The target is the periplasmic component of an ABC-type branched-chain amino acid transporter from Burkholderiales: MNLAKQSQEFGLTTGKQKLATFLTFINDVDGMGLDVAKGLVFPTAFYWDTDEDTRAWTRRWQQKSGFKRAPSVVQALTYVSVSHYLNAVKAAGSFDGDKATKAMSDLPIGSKLIKNARVRPEDGRVIMDLALVQVKTPQESKAPYDYYKVLSTIPGDEAFVSLADSACPRVKKS

The starting design is a 66-residue minibinder: SKEKEEKKILKRAMKFASLFFDDKYFNELFGGDDDDDDDDEEFDEFIDEFFDEFKERIEEIREYLS

Folding the sequences together gives this model.
């Protein structure tokens, strides 16, 4: 069973509370401490220490923001999505919402931070590859925010099940 | 002010882009499907976190479009 399917089932049973409990951001792991958080496994679109591109962006984000903490997936997704919007506005020649929407759909996202981000043609949503991560033990961690082992990569086509696939009778949705 | 106007543009960019990227991924951060109209203090603090990152790009685009 892939993690996208497992995450859907988990979300269906507990709603917002389960997402807040299960989908743990790196700042939440930092606040809990590794003694508590170790061993948790979950998918994420971004981890600062995945590769040199994510590490370089992390350093730049810290310099500009003044924060010494690692950015979470929320910061990375915000950066990429706002960057894409501003690129679309420039390409469209306008802040007009209809023109910007069209340009966002037409332009490649091309991010090195959010791997293989693209607009899915079937429904116009952005999909991306996810890293399956596990929270390190205190002994495995060598520095602040060195908190995850990347176990595998989940391709976006597998991680983001379409509504048509979710409507399949074999999937229990309610 | 100029800064106030640029922050409005950034707020619009974030809200618009969130509709394009799966809202479920952001819902826990901004209250999910709950009413997001509260005073927006947490959203304004989030805007301020990114303002220095984007202000020069917003200014450049405004000049380009003028």
């Amino acid at each position: 069973m892939n993690l996208a399917k497992q995450s859907q089932e988990f979300g269906l049973t507990t709603g917002k509370q389960k997402l807040a409990t299960f989908l743990t951001f790196i700042n939440d792991v930092d606040g809990m401490g590794l003694d508590v958080a170790k061993g948790l496994v979950f998918p994420t679109a971004f981890y600062w220490d995945t590769d040199e591109d994510t590490r370089a962006w992390t350093r730049r984000w810290q310099q500009k923001s003044g924060f010494k903490r690692a950015p979470s997936v929320v910061q990375a997704l915000t950066y990429v999505s706002v960057s894409h919007y501003l690129n679309a506005v420039k390409a469209a020649g306008s802040f007009d919402g209809d023109k910007a929407t069209k340009a966002m759909s037409d332009l490649p996202i091309g991010s090195k931070l959010i791997k293989n981000a693209r607009v899915r043609p079937e429904d116009g949503r952005v999909i991306m590859d996810l890293a399956l991560v596990q929270v390190k033990t205190p002994q495995e961690s060598k520095a602040p925010y060195d908190y995850y082992k990347v176990l595998s990569t989940i391709p976006g086509d597998e991680a983001f099940v379409s509504l048509a696939d979710s409507a399949c009778p074999r999937v229990k949705k309610s | 002010s100029k800064e106030k106007e640029e922050k409005k543009i950034l707020k619009r960019a974030m809200k618009f882009a969130s509709l394009f990227f799966d809202d479920k991924y952001f819902n826990e951060l901004f209250g999910g499907d709950d009413d997001d109209d509260d005073d927006d203090e947490e959203f304004d603090e989030f805007i301020d976190e990114f303002f220095d990152e984007f202000k020069e790009r917003i200014e450049e685009i405004r000049e380009y479009l003028s």

The site centres on a target helix running from Val73 to Lys90, flanked by Trp61 and Phe67, the Phe95 loop and a strand bearing Arg125 and Val126. The binder meets it with three helices. All structures and outcomes here are computed rather than measured.

## Position 46

If the binder carries F46V, is it predicted to hold the target more firmly? No, less firmly than the starting design, our first running best. Phe46, in helix 3, rests against target Val74 and Thr78. Valine meets target Gln75 and Thr78 instead, and the binder shifts, suggesting that the larger ring helps seat it.

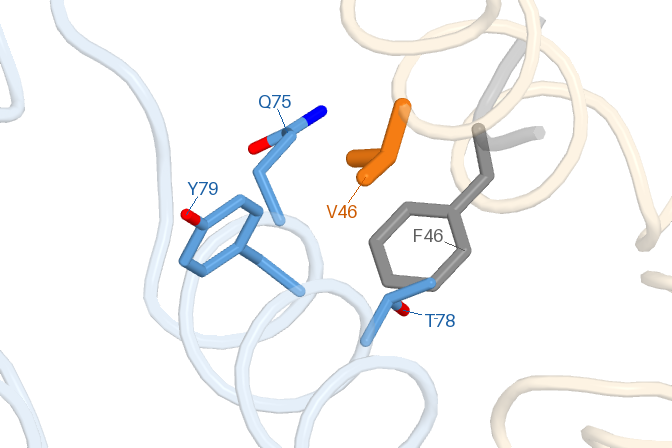
F46V beside target Gln75, Thr78 and Tyr79, with the old binder laid onto the new pose, the old side chain gray, the new one orange and target residues blue. In every panel, a dashed line is a polar contact in that particular model; some don't hold up in repeat predictions, and the text doesn't count them.

## Positions 16, 26, 34 and 65

Would you agree that F16L, F26P, D34S and L65N together improve predicted binding? The prediction disagrees: this design is far worse, with no reliable placement on the target. Binder Phe16, Phe26 and Leu65 ordinarily touch target Tyr85, Leu77 and the Phe95 loop, respectively. Proline may disrupt helix 2, and asparagine removes a hydrophobic contact, but we cannot separate their effects.

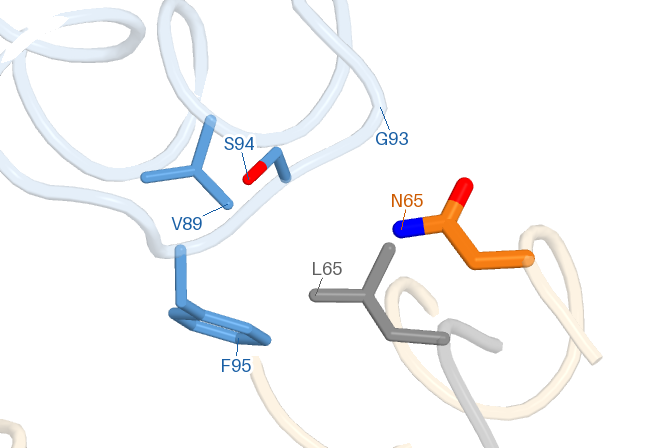
L65N with target Val89, Gly93, Ser94 and Phe95.

## Position 53

How does a binder with E53V fare against the running best? It is predicted to bind better, and becomes the running best. Glu53, in helix 3, lies against target Lys64 and Tyr79. Valine keeps both and adds target Trp61 and Ser65. A small hydrophobic group probably suits these aromatic neighbours better than a carboxylate, which is costly to shield from water.

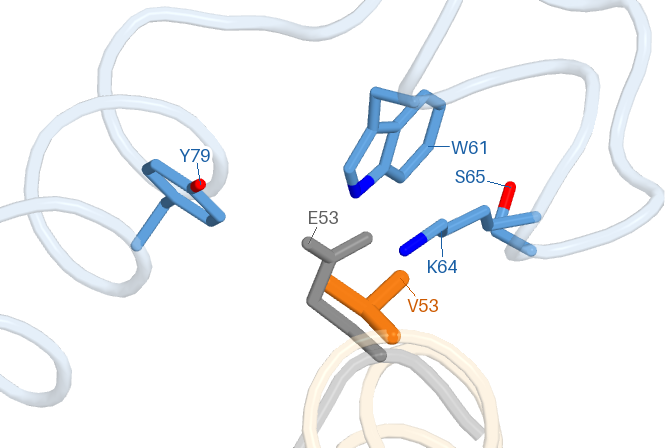
E53V among target Trp61, Lys64, Ser65 and Tyr79.

## Position 26

Does F26Y cost predicted affinity? No, it is about preserved, and the running best stands. Phe26, in helix 2, now touches target Thr78; tyrosine contacts both Leu77 and Thr78 and hydrogen-bonds to their backbone. Those bonds may only repay the hydroxyl's lost bonds to water.

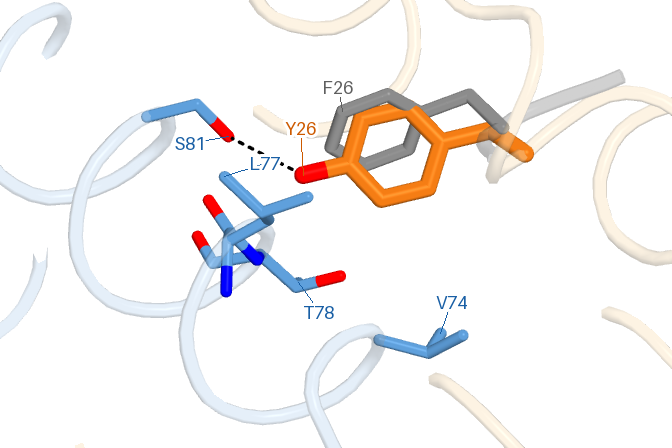
F26Y near target Val74, Leu77, Thr78 and Ser81.

## Positions 16, 21, 25 and 29

What do F16Y, F21M, Y25E and L29Q do to predicted binding strength? It increases, and all four are carried forward. In helix 1, Tyr16 keeps the ring's contacts with target Tyr85 and Met104 and adds a hydrogen bond to Thr101. The flexible loop residue Met21 trades target Ser81 and Val126 for Val74, Leu77 and Thr78. In helix 2, Glu25 stays beside target Phe25, and Gln29 beside target Val74. The new bond and repacking may both help, but no mutation is isolated.

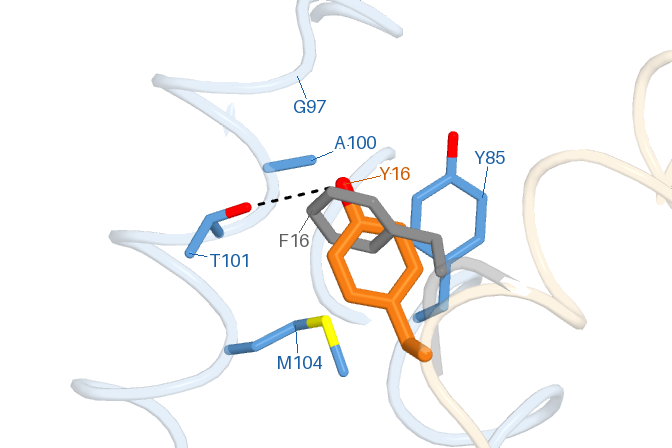
F16Y with target Tyr85, Thr101 and Met104.

## Positions 23, 30, 34 and 49

With D23E, F30Y, D34E and E49L, is the modelled grip firmer? Yes, and this design becomes the running best. In helix 2, Phe30 only grazes target Thr78, whereas Tyr30 hydrogen-bonds to it. In helix 3, Leu49 gives up glutamate's bond to target Gln75, keeps Trp61 and Phe67, and adds Ser65, placing a hydrocarbon beside aromatic rings. Binder positions 23 and 34 make no lasting contact before or after, so Tyr30 and Leu49 are the likelier contributors.

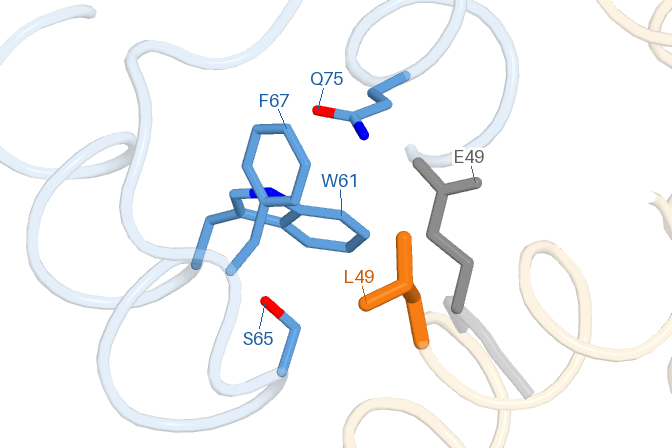
E49L with target Trp61, Ser65, Phe67 and Gln75.

## Positions 20, 46, 50 and 58

Is it fair to expect better binding from F20I, F46Y, F50K and I58L? No, predicted binding is far worse, and the model cannot place the binder with confidence. Binder Phe20 ordinarily sits among target Leu77, Val80, Ser81, His84, Ile109 and Val126, and binder Phe50 among target Trp61, Gln75, Thr78 and Tyr79. Losing both rings, one to a charge, plausibly matters more than the milder changes beside target Thr78 and Leu86.

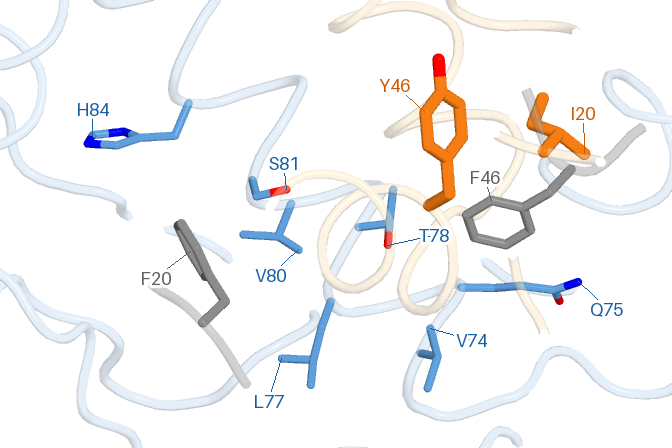
F20I and F46Y near target Leu77, Thr78, Val80 and His84, with the variant laid onto the earlier design's pose.

## Position 52

Where does D52N stand relative to the running best? Likely on par, so it is not kept. Asp52, in helix 3, just brushes target Lys64 and Ser65, while asparagine hydrogen-bonds to that serine's backbone. At the interface's edge, competition from water may leave such a bond worth little.

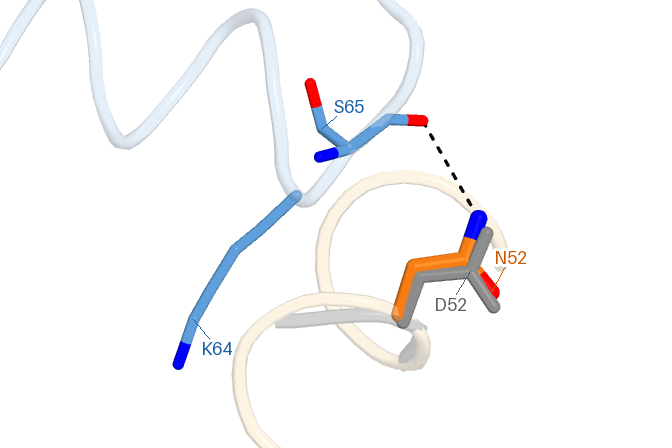
D52N beside target Lys64 and Ser65.

## Positions 13, 20, 46 and 65

Does a design with A13M, F20D, F46W and L65I lose predicted affinity? Yes, a great deal. The binder moves, and its Asp20 leaves the pocket Phe20 fills, ending up faintly touching target Met1 and Asn2. Binder Met13 and Trp46 find new neighbours, while Ile65 stays on the target's Phe95 loop. A charge facing a hydrophobic pocket is the leading suspect, though added bulk may contribute.

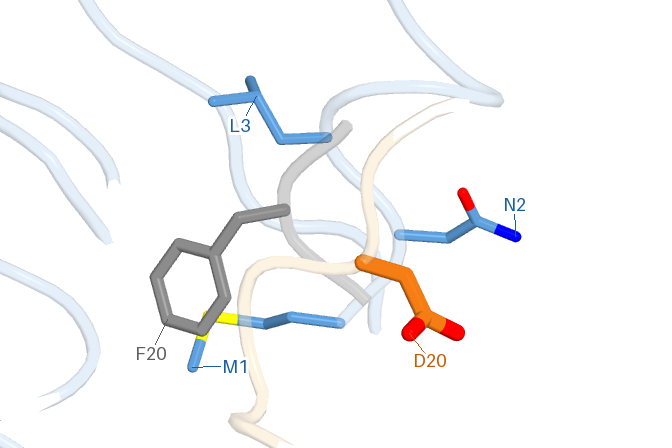
F20D near target Met1, Asn2 and Leu3, with the old binder laid onto the new pose.

## Position 61

What is the predicted impact of I61A? Binding strength falls sharply. Ile61, in helix 3, nestles against target Leu86 and Phe95; alanine scarcely reaches target Lys90 and Phe95. With only one mutation, the inference is fairly direct: this hydrophobic patch needs more than a methyl group to fill it.

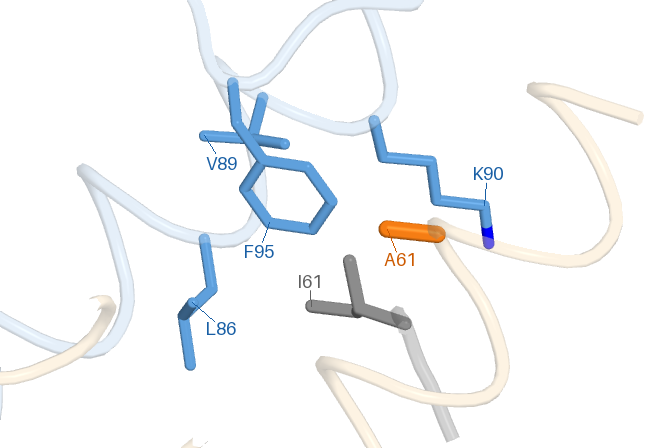
I61A with target Leu86, Val89, Lys90 and Phe95.

## Positions 17, 20, 30 and 50

Given A17Q, F20Y, Y30W and F50N, should we expect a firmer hold? No, the predicted hold is far weaker. Binder Gln17 reaches target Leu77 and Thr78, and binder Tyr20 keeps most of its pocket. However, binder Trp30 loses the hydrogen bond to target Thr78, and binder Asn50 abandons target Trp61, Gln75 and Tyr79. Those losses probably outweigh the gains.

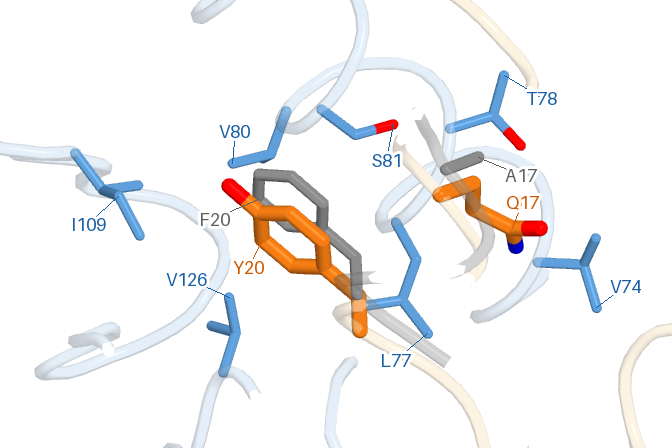
F20Y and A17Q with target Leu77, Thr78, Val80, Ser81 and Val126.

## Positions 20, 25, 28 and 65

Would you accept that F20A, E25A, E28K and L65Q make a better predicted binder? The model makes it far worse. Binder Ala20 retains only target Val126, Ala25 hardly reaches the target, and Gln65 keeps only target Phe95. Binder Lys28 gains a salt bridge with target Asp28, which apparently cannot make up for the lost packing.

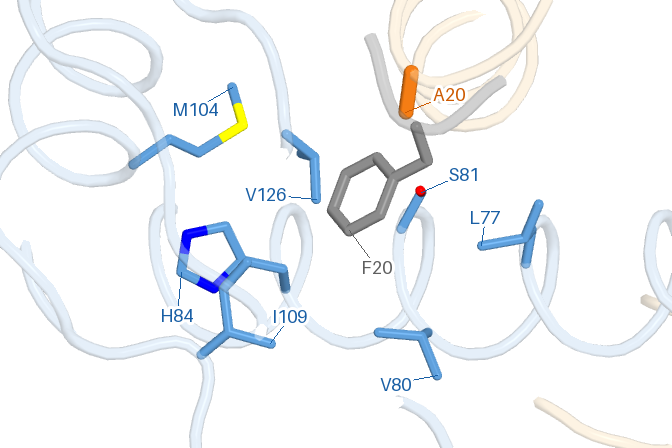
F20A with target Leu77, Val80, His84, Ile109 and Val126.

## Position 24

How does K24L compare with the running best? It is predicted to bind worse. Lys24, in helix 2, leans on target Thr21, whereas leucine finds no steady partner. The binder shifts, and helix 1 rearranges its contacts around target Thr78 and Val82. Lysine's reach may help, but the contacts do not explain so distant a change.

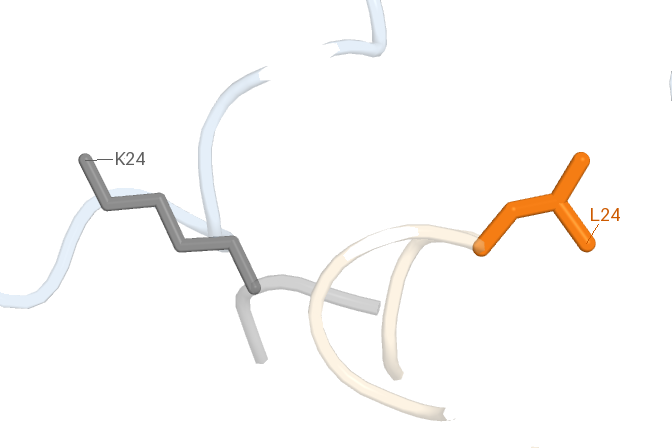
K24L, with the old binder laid onto the new pose and no target residue close enough to draw.

## Position 30

Is predicted affinity lost with Y30N? Yes. Binder Tyr30 hydrogen-bonds to target Thr78, while asparagine makes no lasting contact. Asparagine can form hydrogen bonds too, but it is probably too short to deliver one here.

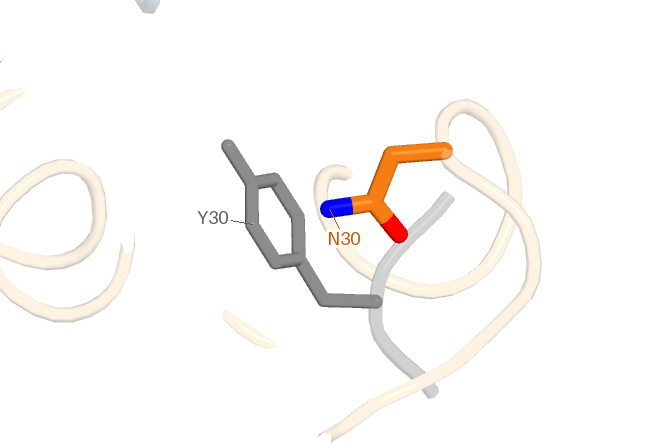
Y30N, with the old binder laid onto the new pose and no target residue close enough to draw.

## Positions 20, 22, 49 and 54

How do F20M, D22T, L49F and F54I affect predicted binding strength? It drops steeply. Binder Thr22 and Phe49 keep their predecessors' neighbours, but Met20 loses target His84, and Ile54, in helix 3, loses target Ser83 and Leu86. Binder Tyr16 also loses its bond to target Thr101. Hydrophobicity alone seems insufficient; ring shape may matter too.

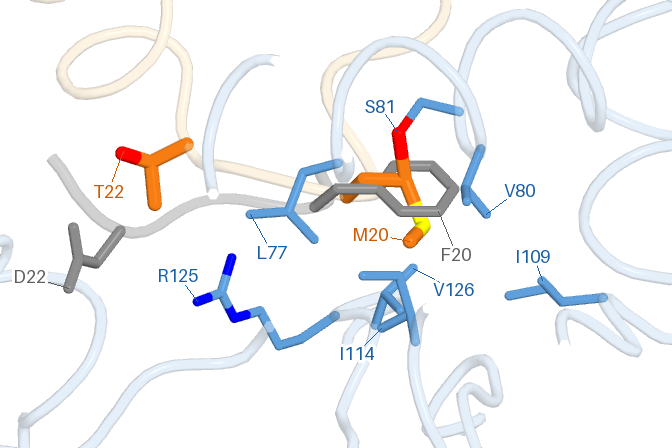
F20M and D22T with target Leu77, Val80, Arg125 and Val126.

## Positions 25, 56, 61 and 65

If the binder carries E25Q, E56D, I61L and L65I, is it predicted to hold on more firmly? No, about as firmly, and the running best stays. Binder Gln25 still touches target Phe25, and binder position 56 still has no steady partner. Leu61 and Ile65 keep their contacts around target Phe95 and both add Val89. This patch appears to accept either branched side chain.

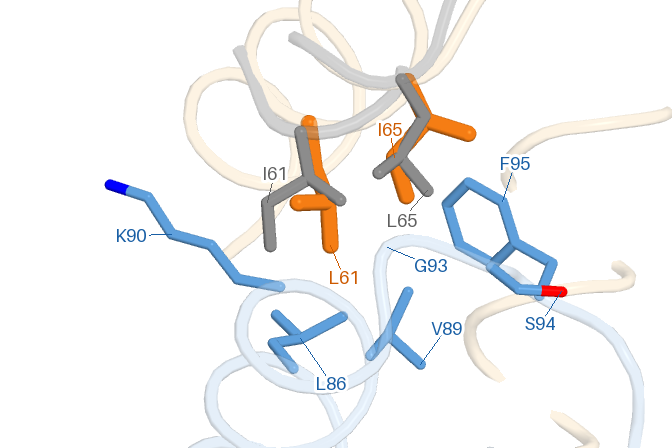
L65I and I61L with target Leu86, Val89, Lys90 and Phe95.

## Positions 6, 25, 30 and 53

Do you agree that E6K, E25Y, Y30F and V53E improve predicted binding? The prediction says it becomes far worse. Binder position 6 stays clear of the target, and Tyr25 trades target Phe25 for Leu23. Binder Phe30 lacks the hydroxyl that bonds to target Thr78, and Glu53 keeps only target Tyr79. These last two reversals fit the earlier single mutations at those positions.

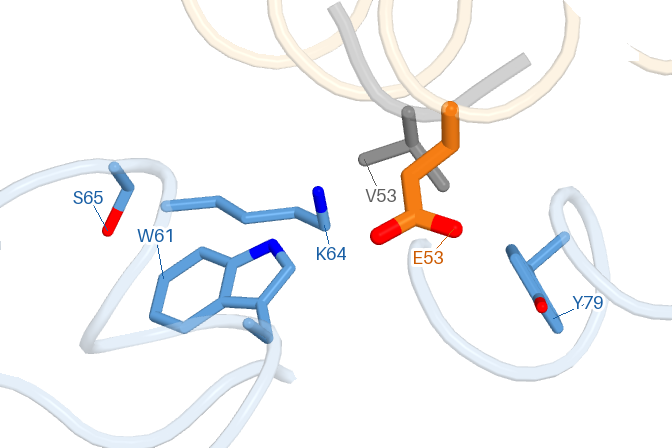
V53E with target Trp61, Lys64, Ser65 and Tyr79.

## Positions 25, 28, 50 and 56

How does a design with E25L, E28K, F50E and E56L fare? It is predicted to be far worse, with no dependable bound arrangement. Binder positions 25 and 28 ordinarily flank target Phe25, and 56 has no steady contact. Replacing binder Phe50 with a charge beside target Trp61 and Tyr79 is the likeliest cause, though it is not tested alone.

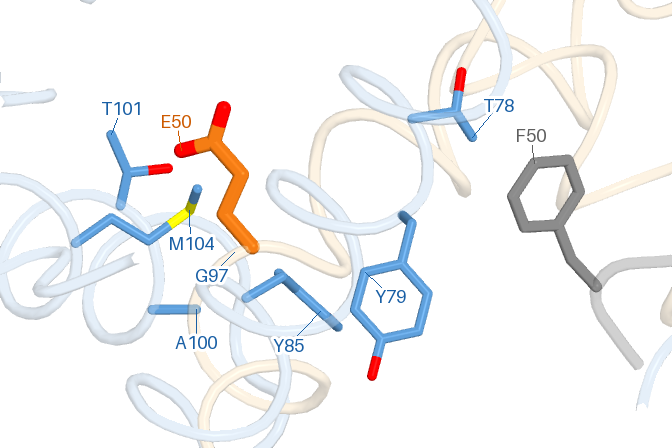
F50E with target Thr78, Tyr79 and Tyr85 among the residues drawn, the variant laid onto the earlier design's pose.

## What the predictions favor

The best design overall carries F16Y, F21M, D23E, Y25E, L29Q, F30Y, D34E, E49L and E53V. It is predicted to bind far better than the start, with a confidently modelled interface.

Its sequence is: SKEKEEKKILKRAMKYASLFMDEKEFNEQYGGDEDDDDDDEEFDEFIDLFFDVFKERIEEIREYLS

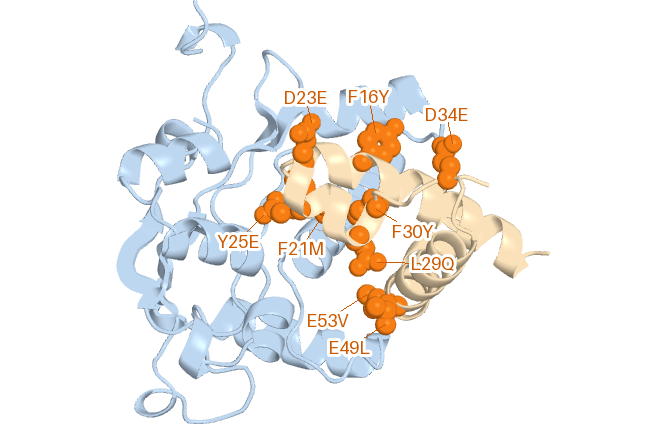
The whole final complex, with the target pale blue, the binder pale orange and side chains that differ from the start as orange spheres.

The predictions favor hydrophobic coverage along the target's central helix. Keep phenylalanine at binder position 20, by target Val80 and His84, and at 50, by target Trp61 and Tyr79. Every design replacing either is far worse, although each carries other mutations too. Binder Phe46 and Lys24 also appear worth keeping, as does Phe54 on weaker evidence.

Near target Trp61, the models favor valine at binder position 53 and, less certainly, leucine at 49. Against target Phe95, binder positions 61 and 65 suit leucine or isoleucine. Tyrosine at binder position 30 reaches target Thr78, and tyrosine at 16 reaches target Thr101, though its benefit is not isolated.

The predictions argue against shrinking the hydrophobic anchors, putting charges in their pockets, or counting on an extra hydrogen bond alone to strengthen binding.